# Side-chain changes in an antibody Fv modelled against a phage helix-turn-helix protein

The target was a helix-turn-helix DNA binding domain protein from Caudoviricetes.

Target sequence: METTWTDDTPDNSTIGRTPAQIEALIDELKANPGKWAVYSEHVSRGAARQRVHSLKSSPSYADYPLIWRTKRTEPGNVHAPVQVLVCWAAE

Starting Fv, with heavy (HC) and light (LC) chains each numbered sequentially: VH: QVQLQQPGTDLVKPGASVKLSCKASGYFFTDDDMHWVKQRPGQGLEWIGNIDPAEDTINQNEKFKNKATLTVDKSSSTAYMHLSSLTSEDSAVYYCAILSRGVRYWGQGTTLTVSS VL: DIVMTQSQKFMSTSVGDRVSVTCKASQNVGNYLAWYQQKPGQSPKALIYSASNRASGVPDRFTGSGSGTDFTLTISDVQSEDLTEYFCEQSHSTPFTFGGGTKLEIK

Backbone model:
């Protein structure tokens, strides 16, 4: 099974999303439960982990059934950026 | 304070196996790869391989593919390297290290002696 | 494998001098180059990462330069504790590889 990705990462990926961008992301995730989208990209797993921590507690996301993961963009490459991935939990 | 704790010495007989340990503290263990490096007396450093504890992926120097096996125990924040079929060529100091961009931490090394 | 060559195994210097240790990669490693100091009986100590960035707590007299294939560690105002061994390391591609080392000695 191939993961379907959405390209909703903004320019300057460390900048937060506007309310309209958040609403669009939530609508797209809800329409595609169980599918993973790239939320953002970070220089390290530590940076990605800290971002996930803040996203899980954000009022913009906290009340939705979202699953967050991190994934190195090139397995085994210690220099590869690490993505934050988000998914609407499949039920 | 990042610390990588290794036993100082180990003495083993030829043909045996040994499991070297590296206990990590002072950071989130799954944030960085754990690397292993061999240094024989008076010689340079040889990279053995690394393991990504978050994804359990391993890169290994082909030279050591049938010699060394890398594992982690996330619950104890400990990395292990199993060395098999020991010979005198395996007598060396073995380091565990974090070799991430911007981050370089080394254990104090385990001196392994394989006595004939 | 990427071969890291430190062409001089030994370099003579005096306290107060300026010395440069060179390292050449057999192929382009970008800026994925680190410099280490190692004193006898001790583990390597990182001096420089990403070719030119000093590691935390490393004195200003240590500077790294270069990119791609040709790299230099420069030690200005050499101190007696600097008379030891230095290695380069590439972390661009696995297997990671190290230079053979350069020992700085008196004279």
């Amino acid at each position: 099974m191939e993961t379907t990705w959405t390209d909703d990462t903004p320019d300057n990926s460390t900048i937060g999303r506007t309310p309209a961008q958040i609403e669009a992301l939530i609508d797209e995730l809800k329409a595609n439960p169980g599918k993973w989208a790239v939320y953002s990209e970070h220089v390290s797993r530590g940076a990605a982990r800290q971002r996930v921590h803040s996203l899980k507690s954000s009022p913009s996301y906290a009340d939705y059934p979202l699953i967050w993961r991190t994934k190195r963009t090139e397995p085994g490459n210690v220099h590869a950026p690490v993505q934050v991935l988000v998914c609407w939990a499949a039920e | 304070q990042v610390q990588l704790q290794q036993p100082g010495t180990d003495l083993v007989k030829p043909g045996a196996s040994v499991k070297l340990s590296c206990k990590a503290s002072g950071y989130f263990f799954t944030d960085d790869d754990m690397h292993w490096v061999k240094q024989r007396p008076g010689q340079g450093l040889e990279w053995i391989g690394n393991i990504d504890p978050a994804e359990d992926t391993i890169n290994q120097n082909e030279k050591f593919k049938n010699k060394a096996t890398l594992t982690v125990d996330k619950s104890s924040s400990t990395a292990y390297m199993h060395l098999s079929s020991l010979t005198s060529e395996d007598s060396a100091v073995y380091y565990c290290a974090i070799l991430s961009r911007g981050v370089r931490y080394w254990g104090q090394g385990t001196t392994l002696t394989v006595s004939s | 494998d990427i071969v890291m060559t430190q062409s001089q195994k030994f370099m003579s210097t005096s306290v107060g001098d300026r010395v440069s240790v060179t390292c050449k990669a057999s192929q382009n490693v970008g800026n994925y180059l680190a410099w280490y100091q190692q004193k006898p009986g001790q583990s390597p100590k990182a001096l420089i990462y990403s070719a030119s960035n000093r590691a935390s707590g490393v004195p200003d007299r240590f500077t790294g330069s270069g990119s791609g294939t040709d790299f230099t560690l420069t030690i200005s105002d050499v101190q007696s504790e600097d008379l030891t061994e230095y290695f380069c390391e590439q972390s661009h591609s696995t297997p990671f590889t190290f230079g053979g080392g350069t020992k700085l000695e008196i004279k």

All structures were modelled, and every effect on binding described here comes from a computed interface score rather than an experiment.

## The CDR contacts with the target's helix, strand and loop

The first variant changed HC Glu55 to Ile, HC Thr57 to Gln, LC Tyr32 to Phe and LC Ser91 to Arg. Its predicted effect was negative, and the starting design remained the baseline, the best design so far. In CDR-H2, Glu55 had formed a salt bridge with target Arg45 and a hydrogen bond to the backbone of target Arg72, while Thr57 grazed target Gly76. LC Tyr32 had rested against target His79, to which LC Ser91 made a backbone hydrogen bond. The variant could not be placed reliably on the target. Losing the Glu55 carboxylate was a plausible cause, but the four changes could not be separated.

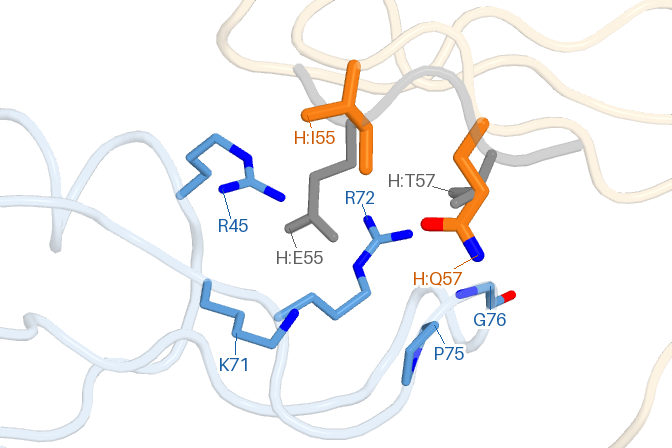
HC Glu55 to Ile and Thr57 to Gln, overlaid on the earlier pose near target Arg45, Arg72 and Gly76, with old side chains in gray, new ones in orange and target residues in blue. Only one of the repeated predictions is pictured each time, with dashes for its possible hydrogen bonds; only those that persist from model to model count as bonds in the text.

Changing HC Asp33 to Asn together with LC Ser91 to Ala gave a variant that was inferior by the score. Asp33, in CDR-H1, had paired with target Arg72 and touched target Val78. Asparagine keeps the shape of aspartate but lacks the charge needed for a salt bridge, which may have mattered. However, the binding mode was uncertain, and the change at Ser91 could also have contributed.

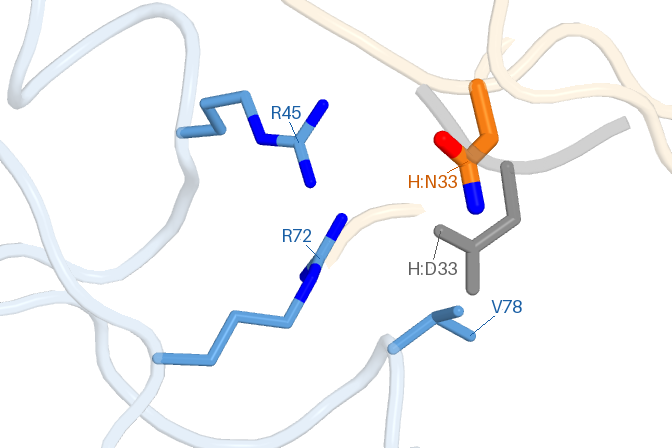
HC Asp33 to Asn, with target Arg45, Arg72 and Val78.

With LC Phe96 changed to Val, computed binding went down. This CDR-L3 ring had packed against target Val78, and no dependable pose emerged without it. Valine is also hydrophobic, but it was probably too short to fill the same space.

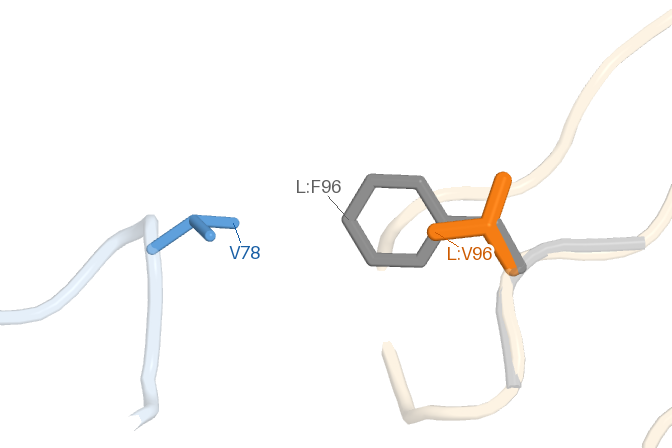
LC Phe96 to Val, overlaid on the earlier pose beside target Val78.

The change of HC Phe28 to Trp was expected to give a weaker binder. Phe28, in CDR-H1, had lain against Arg49 in a helix of the target. Either ring can in principle stack on an arginine, so the larger indole may have fitted poorly, although the model was too uncertain to show this.

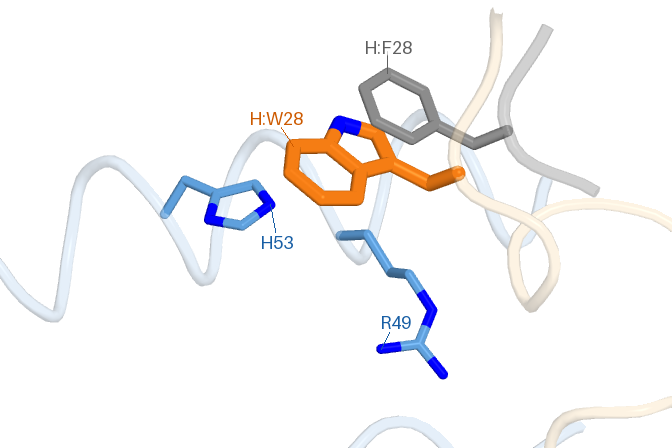
HC Phe28 to Trp, with target Arg49 and His53.

## CDR-H2, CDR-L3 and the neighbouring loops

HC Thr57 to Val had a positive predicted effect and became the baseline. Where threonine had only brushed target Gly76, valine packed against target Pro75. The change swaps a hydroxyl for a methyl group at almost constant size, which presumably suited the nonpolar proline ring. Elsewhere, HC Glu55 gained a salt bridge with target Lys71, and HC Asp33 lost its contact with target Val78.

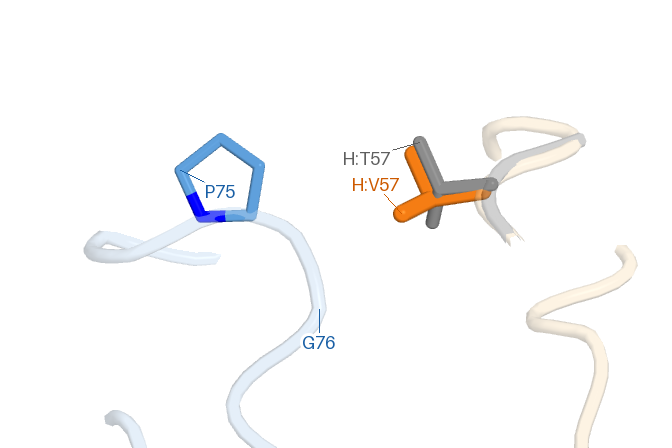
HC Thr57 to Val, with target Pro75 and Gly76.

The next variant combined HC Arg101 to Ser with LC Thr94 to Lys. It was superior by the score, and both changes were carried forward. Neither residue at HC 101, in CDR-H3, made lasting contact with the target. In CDR-L3, Thr94 had made none either, and Lys94 only just reached target Gly76. These contacts did little to explain the gain.

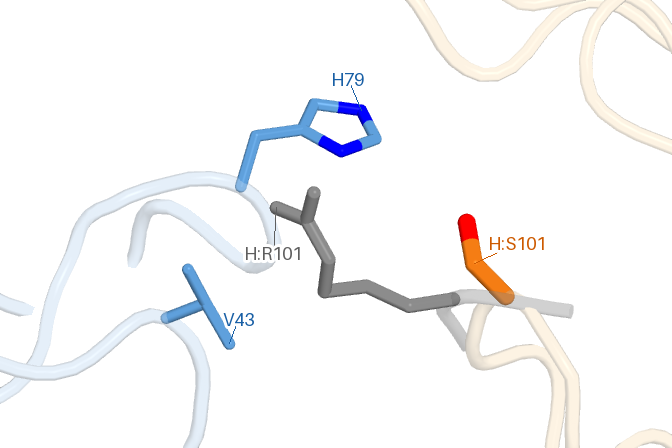
HC Arg101 to Ser, with target Val43 and His79.

When LC Tyr32 to Phe was paired with LC Phe96 to Val, computed binding fell sharply. The original rings had packed against target His79 and Val78, respectively, and the variant had no well-defined pose. Val96 had already been unfavorable alone, though on an earlier baseline, so the cost of removing the Tyr32 hydroxyl remained unknown.

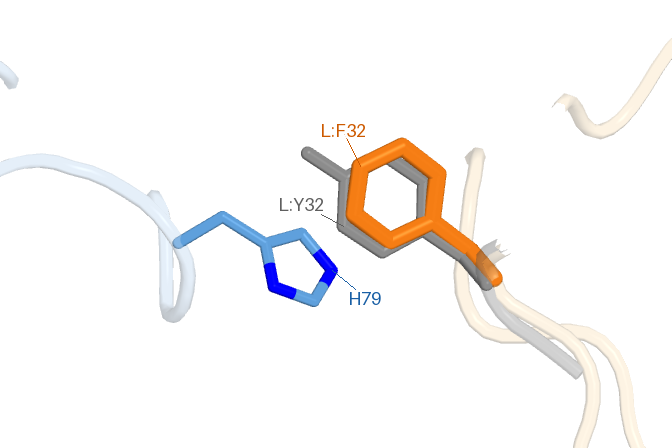
LC Tyr32 to Phe, overlaid on the earlier pose beside target His79.

HC Val57 to Leu produced what was expected to be a much weaker binder. Valine had packed against target Pro75, whereas the leucine variant could not be positioned with confidence. Hydrophobicity alone was evidently not enough. Taken with the threonine result, this suggested a preference for a compact, nonpolar side chain branched close to the backbone.

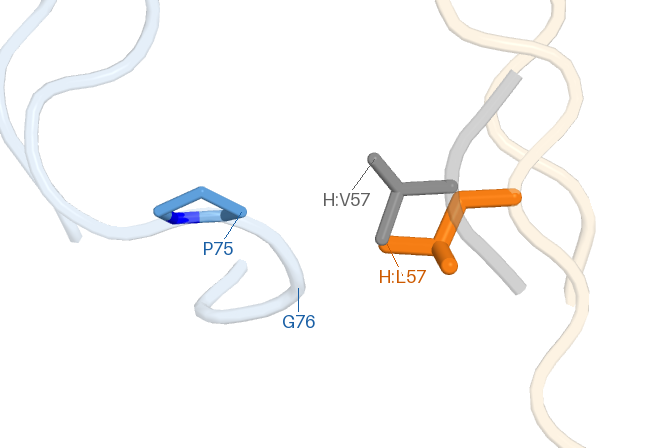
HC Val57 to Leu, with target Pro75 and Gly76.

For HC Phe28 to Leu together with LC Ser91 to Tyr, the predicted effect was strongly negative. Leucine removed the ring that had lain against target Arg49, and tyrosine added bulk where serine had made its backbone hydrogen bond to target His79. Either could have disturbed the interface, and the modelled complex was too unreliable to distinguish between them.

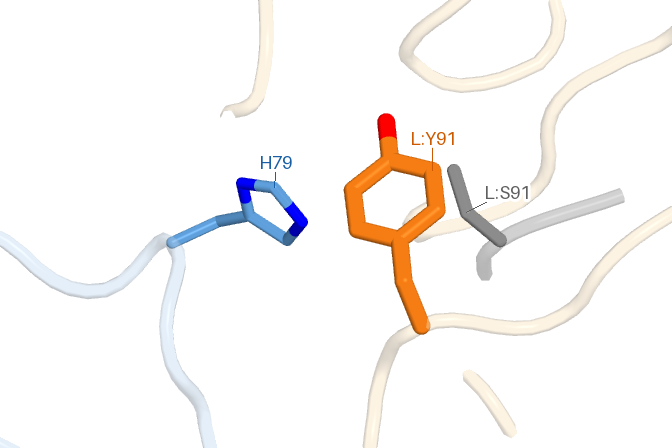
LC Ser91 to Tyr, with target His79.

Computed binding went up when LC Pro95 was changed to Ile, and this variant became the baseline. Neither residue made steady contact with the target. The adjacent LC Lys94, however, now packed against target Glu74, formed a salt bridge with it and hydrogen-bonded to the backbone of target Pro75. HC Asn59 meanwhile stopped packing against target Gly76. Removing the proline's backbone constraint may have let CDR-L3 present the lysine more favorably.

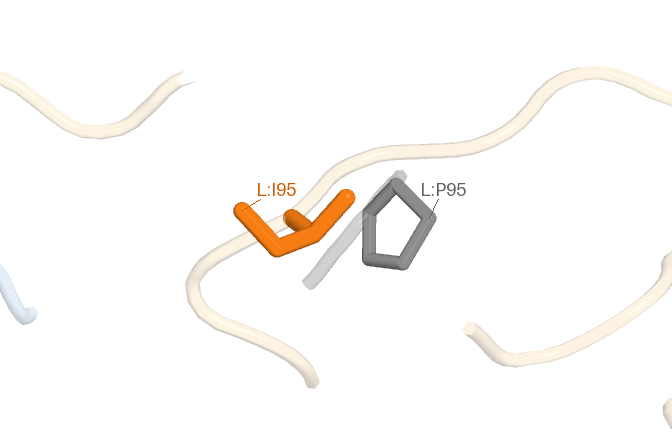
LC Pro95 to Ile, with no target residue near enough to be drawn.

## The heavy chain opposite the target's arginines

Another variant changed HC Asp32 to Tyr, HC Asp33 to Phe, HC Leu99 to Asp and LC Gly30 to Asp. It was superior by the score, and all four changes entered the baseline. Phe33 gave up the aspartate's salt bridge with target Arg72 and instead packed against target Arg72, Gly76 and Val78. An aromatic ring can lie along an arginine while covering nearby nonpolar surface, which may have compensated for the lost charge. The other three positions had no persistent target contact before or after, but they could have acted indirectly, so the gain could not be assigned to Phe33 alone.

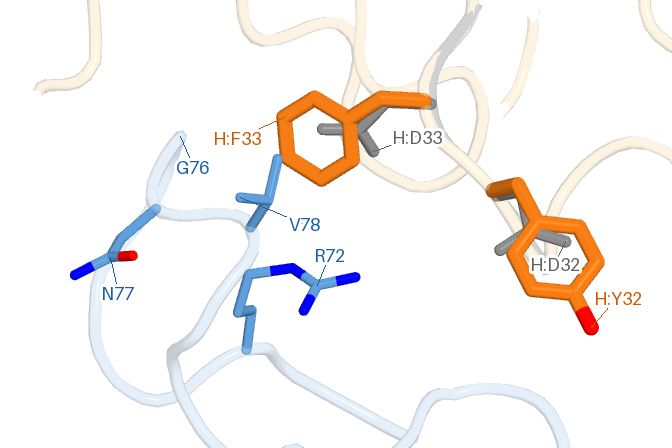
HC Asp33 to Phe and Asp32 to Tyr, with target Arg72, Gly76, Asn77 and Val78.

HC Asp31 to Phe, combined with HC Phe33 to Asn, was far inferior by the score. The first change removed the charge that had paired with target Arg49, and the second removed the ring spanning target Arg72, Gly76 and Val78. No trustworthy pose was obtained. Asn33 had now appeared in two unfavorable variants, perhaps because it offered neither a charge nor a broad packing surface, though each variant carried another change.

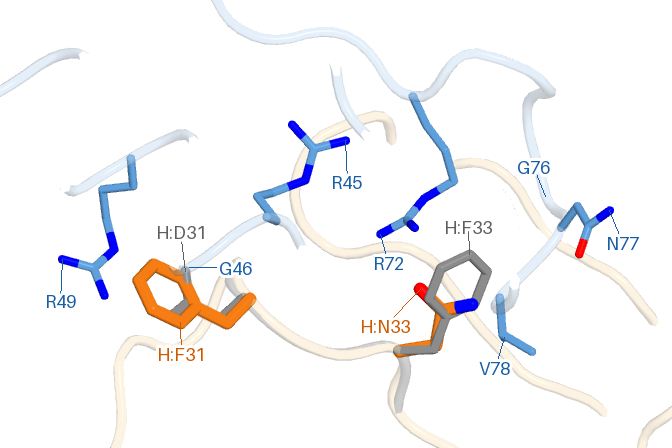
HC Asp31 to Phe and Phe33 to Asn, overlaid on the earlier pose near target Arg49, Arg72 and Val78.

Changing HC Asp52 to Gly had a negative predicted effect. This CDR-H2 aspartate had formed salt bridges with both target Arg45 and Arg72, whereas glycine held no contact. HC Glu55 picked up a salt bridge with Arg72 and packed against it and target Pro75, but lost its packing on Arg45 and its hydrogen bond to the Arg72 backbone. LC Lys94 also lost its hydrogen bond to Pro75. The rearrangement apparently did not make up for the missing carboxylate.

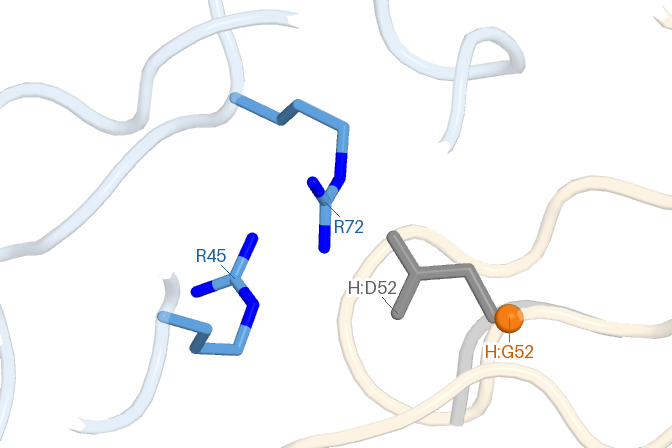
HC Asp52 to Gly, with target Arg45 and Arg72.

With HC Asp52 changed to Tyr, computed binding dropped steeply. Tyrosine packed against target Arg72 and hydrogen-bonded to it, but both of the aspartate's salt bridges were gone. HC Glu55 also lost its packing and salt bridge with target Arg45, and LC Lys94 came away from target Asn77. HC Asp31 took up both kinds of contact with Arg45, and LC Ser91 gained a hydrogen bond to target His79, yet these did not compensate. Together, the glycine and tyrosine variants suggested that this site needed a negative charge between the two arginines.

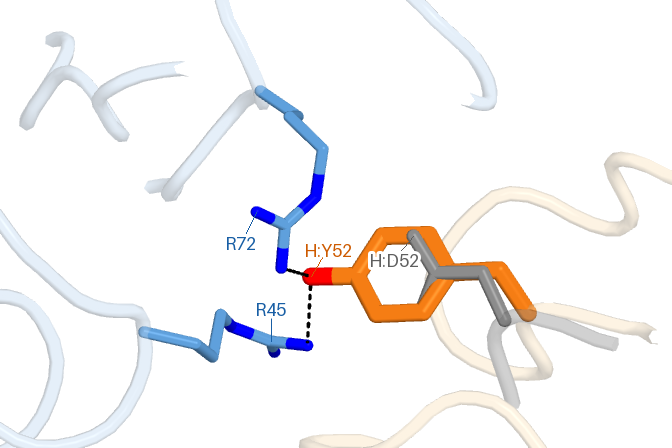
HC Asp52 to Tyr, with target Arg45 and Arg72.

The variant with HC Asp31 changed to Ser was expected to be a much weaker binder. The salt bridge with target Arg49 became a hydrogen bond, and HC Thr30 added another to the same arginine. Neutral hydrogen bonds thus seemed a poor substitute for the charge pair, in keeping with the earlier variant that carried Phe31.

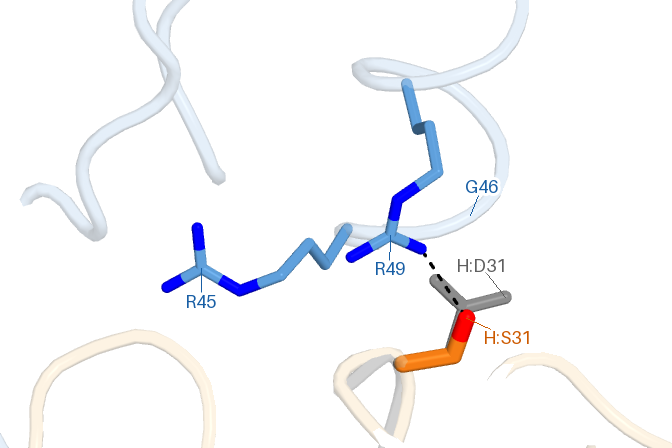
HC Asp31 to Ser, with target Arg45, Gly46 and Arg49.

## The interface as a whole

The best design carried Tyr32, Phe33, Val57, Asp99 and Ser101 in the HC, and Asp30, Lys94 and Ile95 in the LC. It was far superior to the starting design by the score, and its interface was predicted with confidence.

Sequence of the best design: VH: QVQLQQPGTDLVKPGASVKLSCKASGYFFTDYFMHWVKQRPGQGLEWIGNIDPAEDVINQNEKFKNKATLTVDKSSSTAYMHLSSLTSEDSAVYYCAIDSSGVRYWGQGTTLTVSS VL: DIVMTQSQKFMSTSVGDRVSVTCKASQNVDNYLAWYQQKPGQSPKALIYSASNRASGVPDRFTGSGSGTDFTLTISDVQSEDLTEYFCEQSHSKIFTFGGGTKLEIK

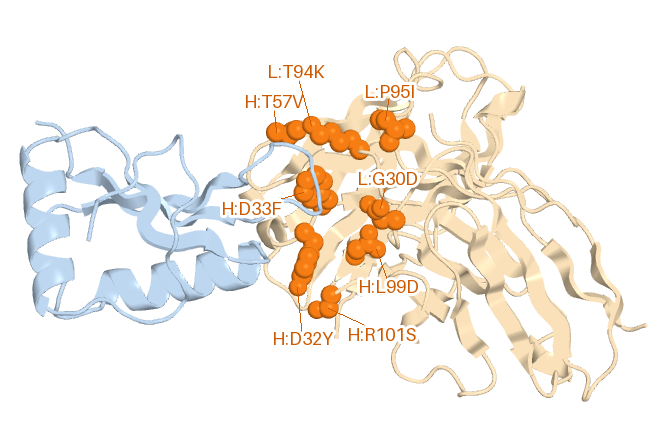
The whole final complex, with the target in pale blue, the binder in pale orange and side chains that differ from the start as orange spheres.

Opposite the target's arginines, the predictions favored acidic side chains: HC Asp31 for Arg49, HC Asp52 for Arg45 and Arg72, and, on less direct evidence, HC Glu55 for Arg45. They also favored packing around these charges, with HC Phe28 against Arg49 and, within a combined change, HC Phe33 across Arg72, Gly76 and Val78.

Along the target loop from Glu74 to His79, the predictions favored a compact nonpolar HC Val57 against Pro75 and Gly76, and the ring of LC Phe96 against Val78. LC Lys94 paired with Glu74 once Ile95 had replaced the adjacent proline. LC Tyr32 and Ser91 held target His79, and every variant that altered them scored lower, although neither was changed alone.

The changes to avoid, by these predictions, were removing the charge at HC 31 or 52, enlarging HC Phe28 or Val57, and shrinking LC Phe96.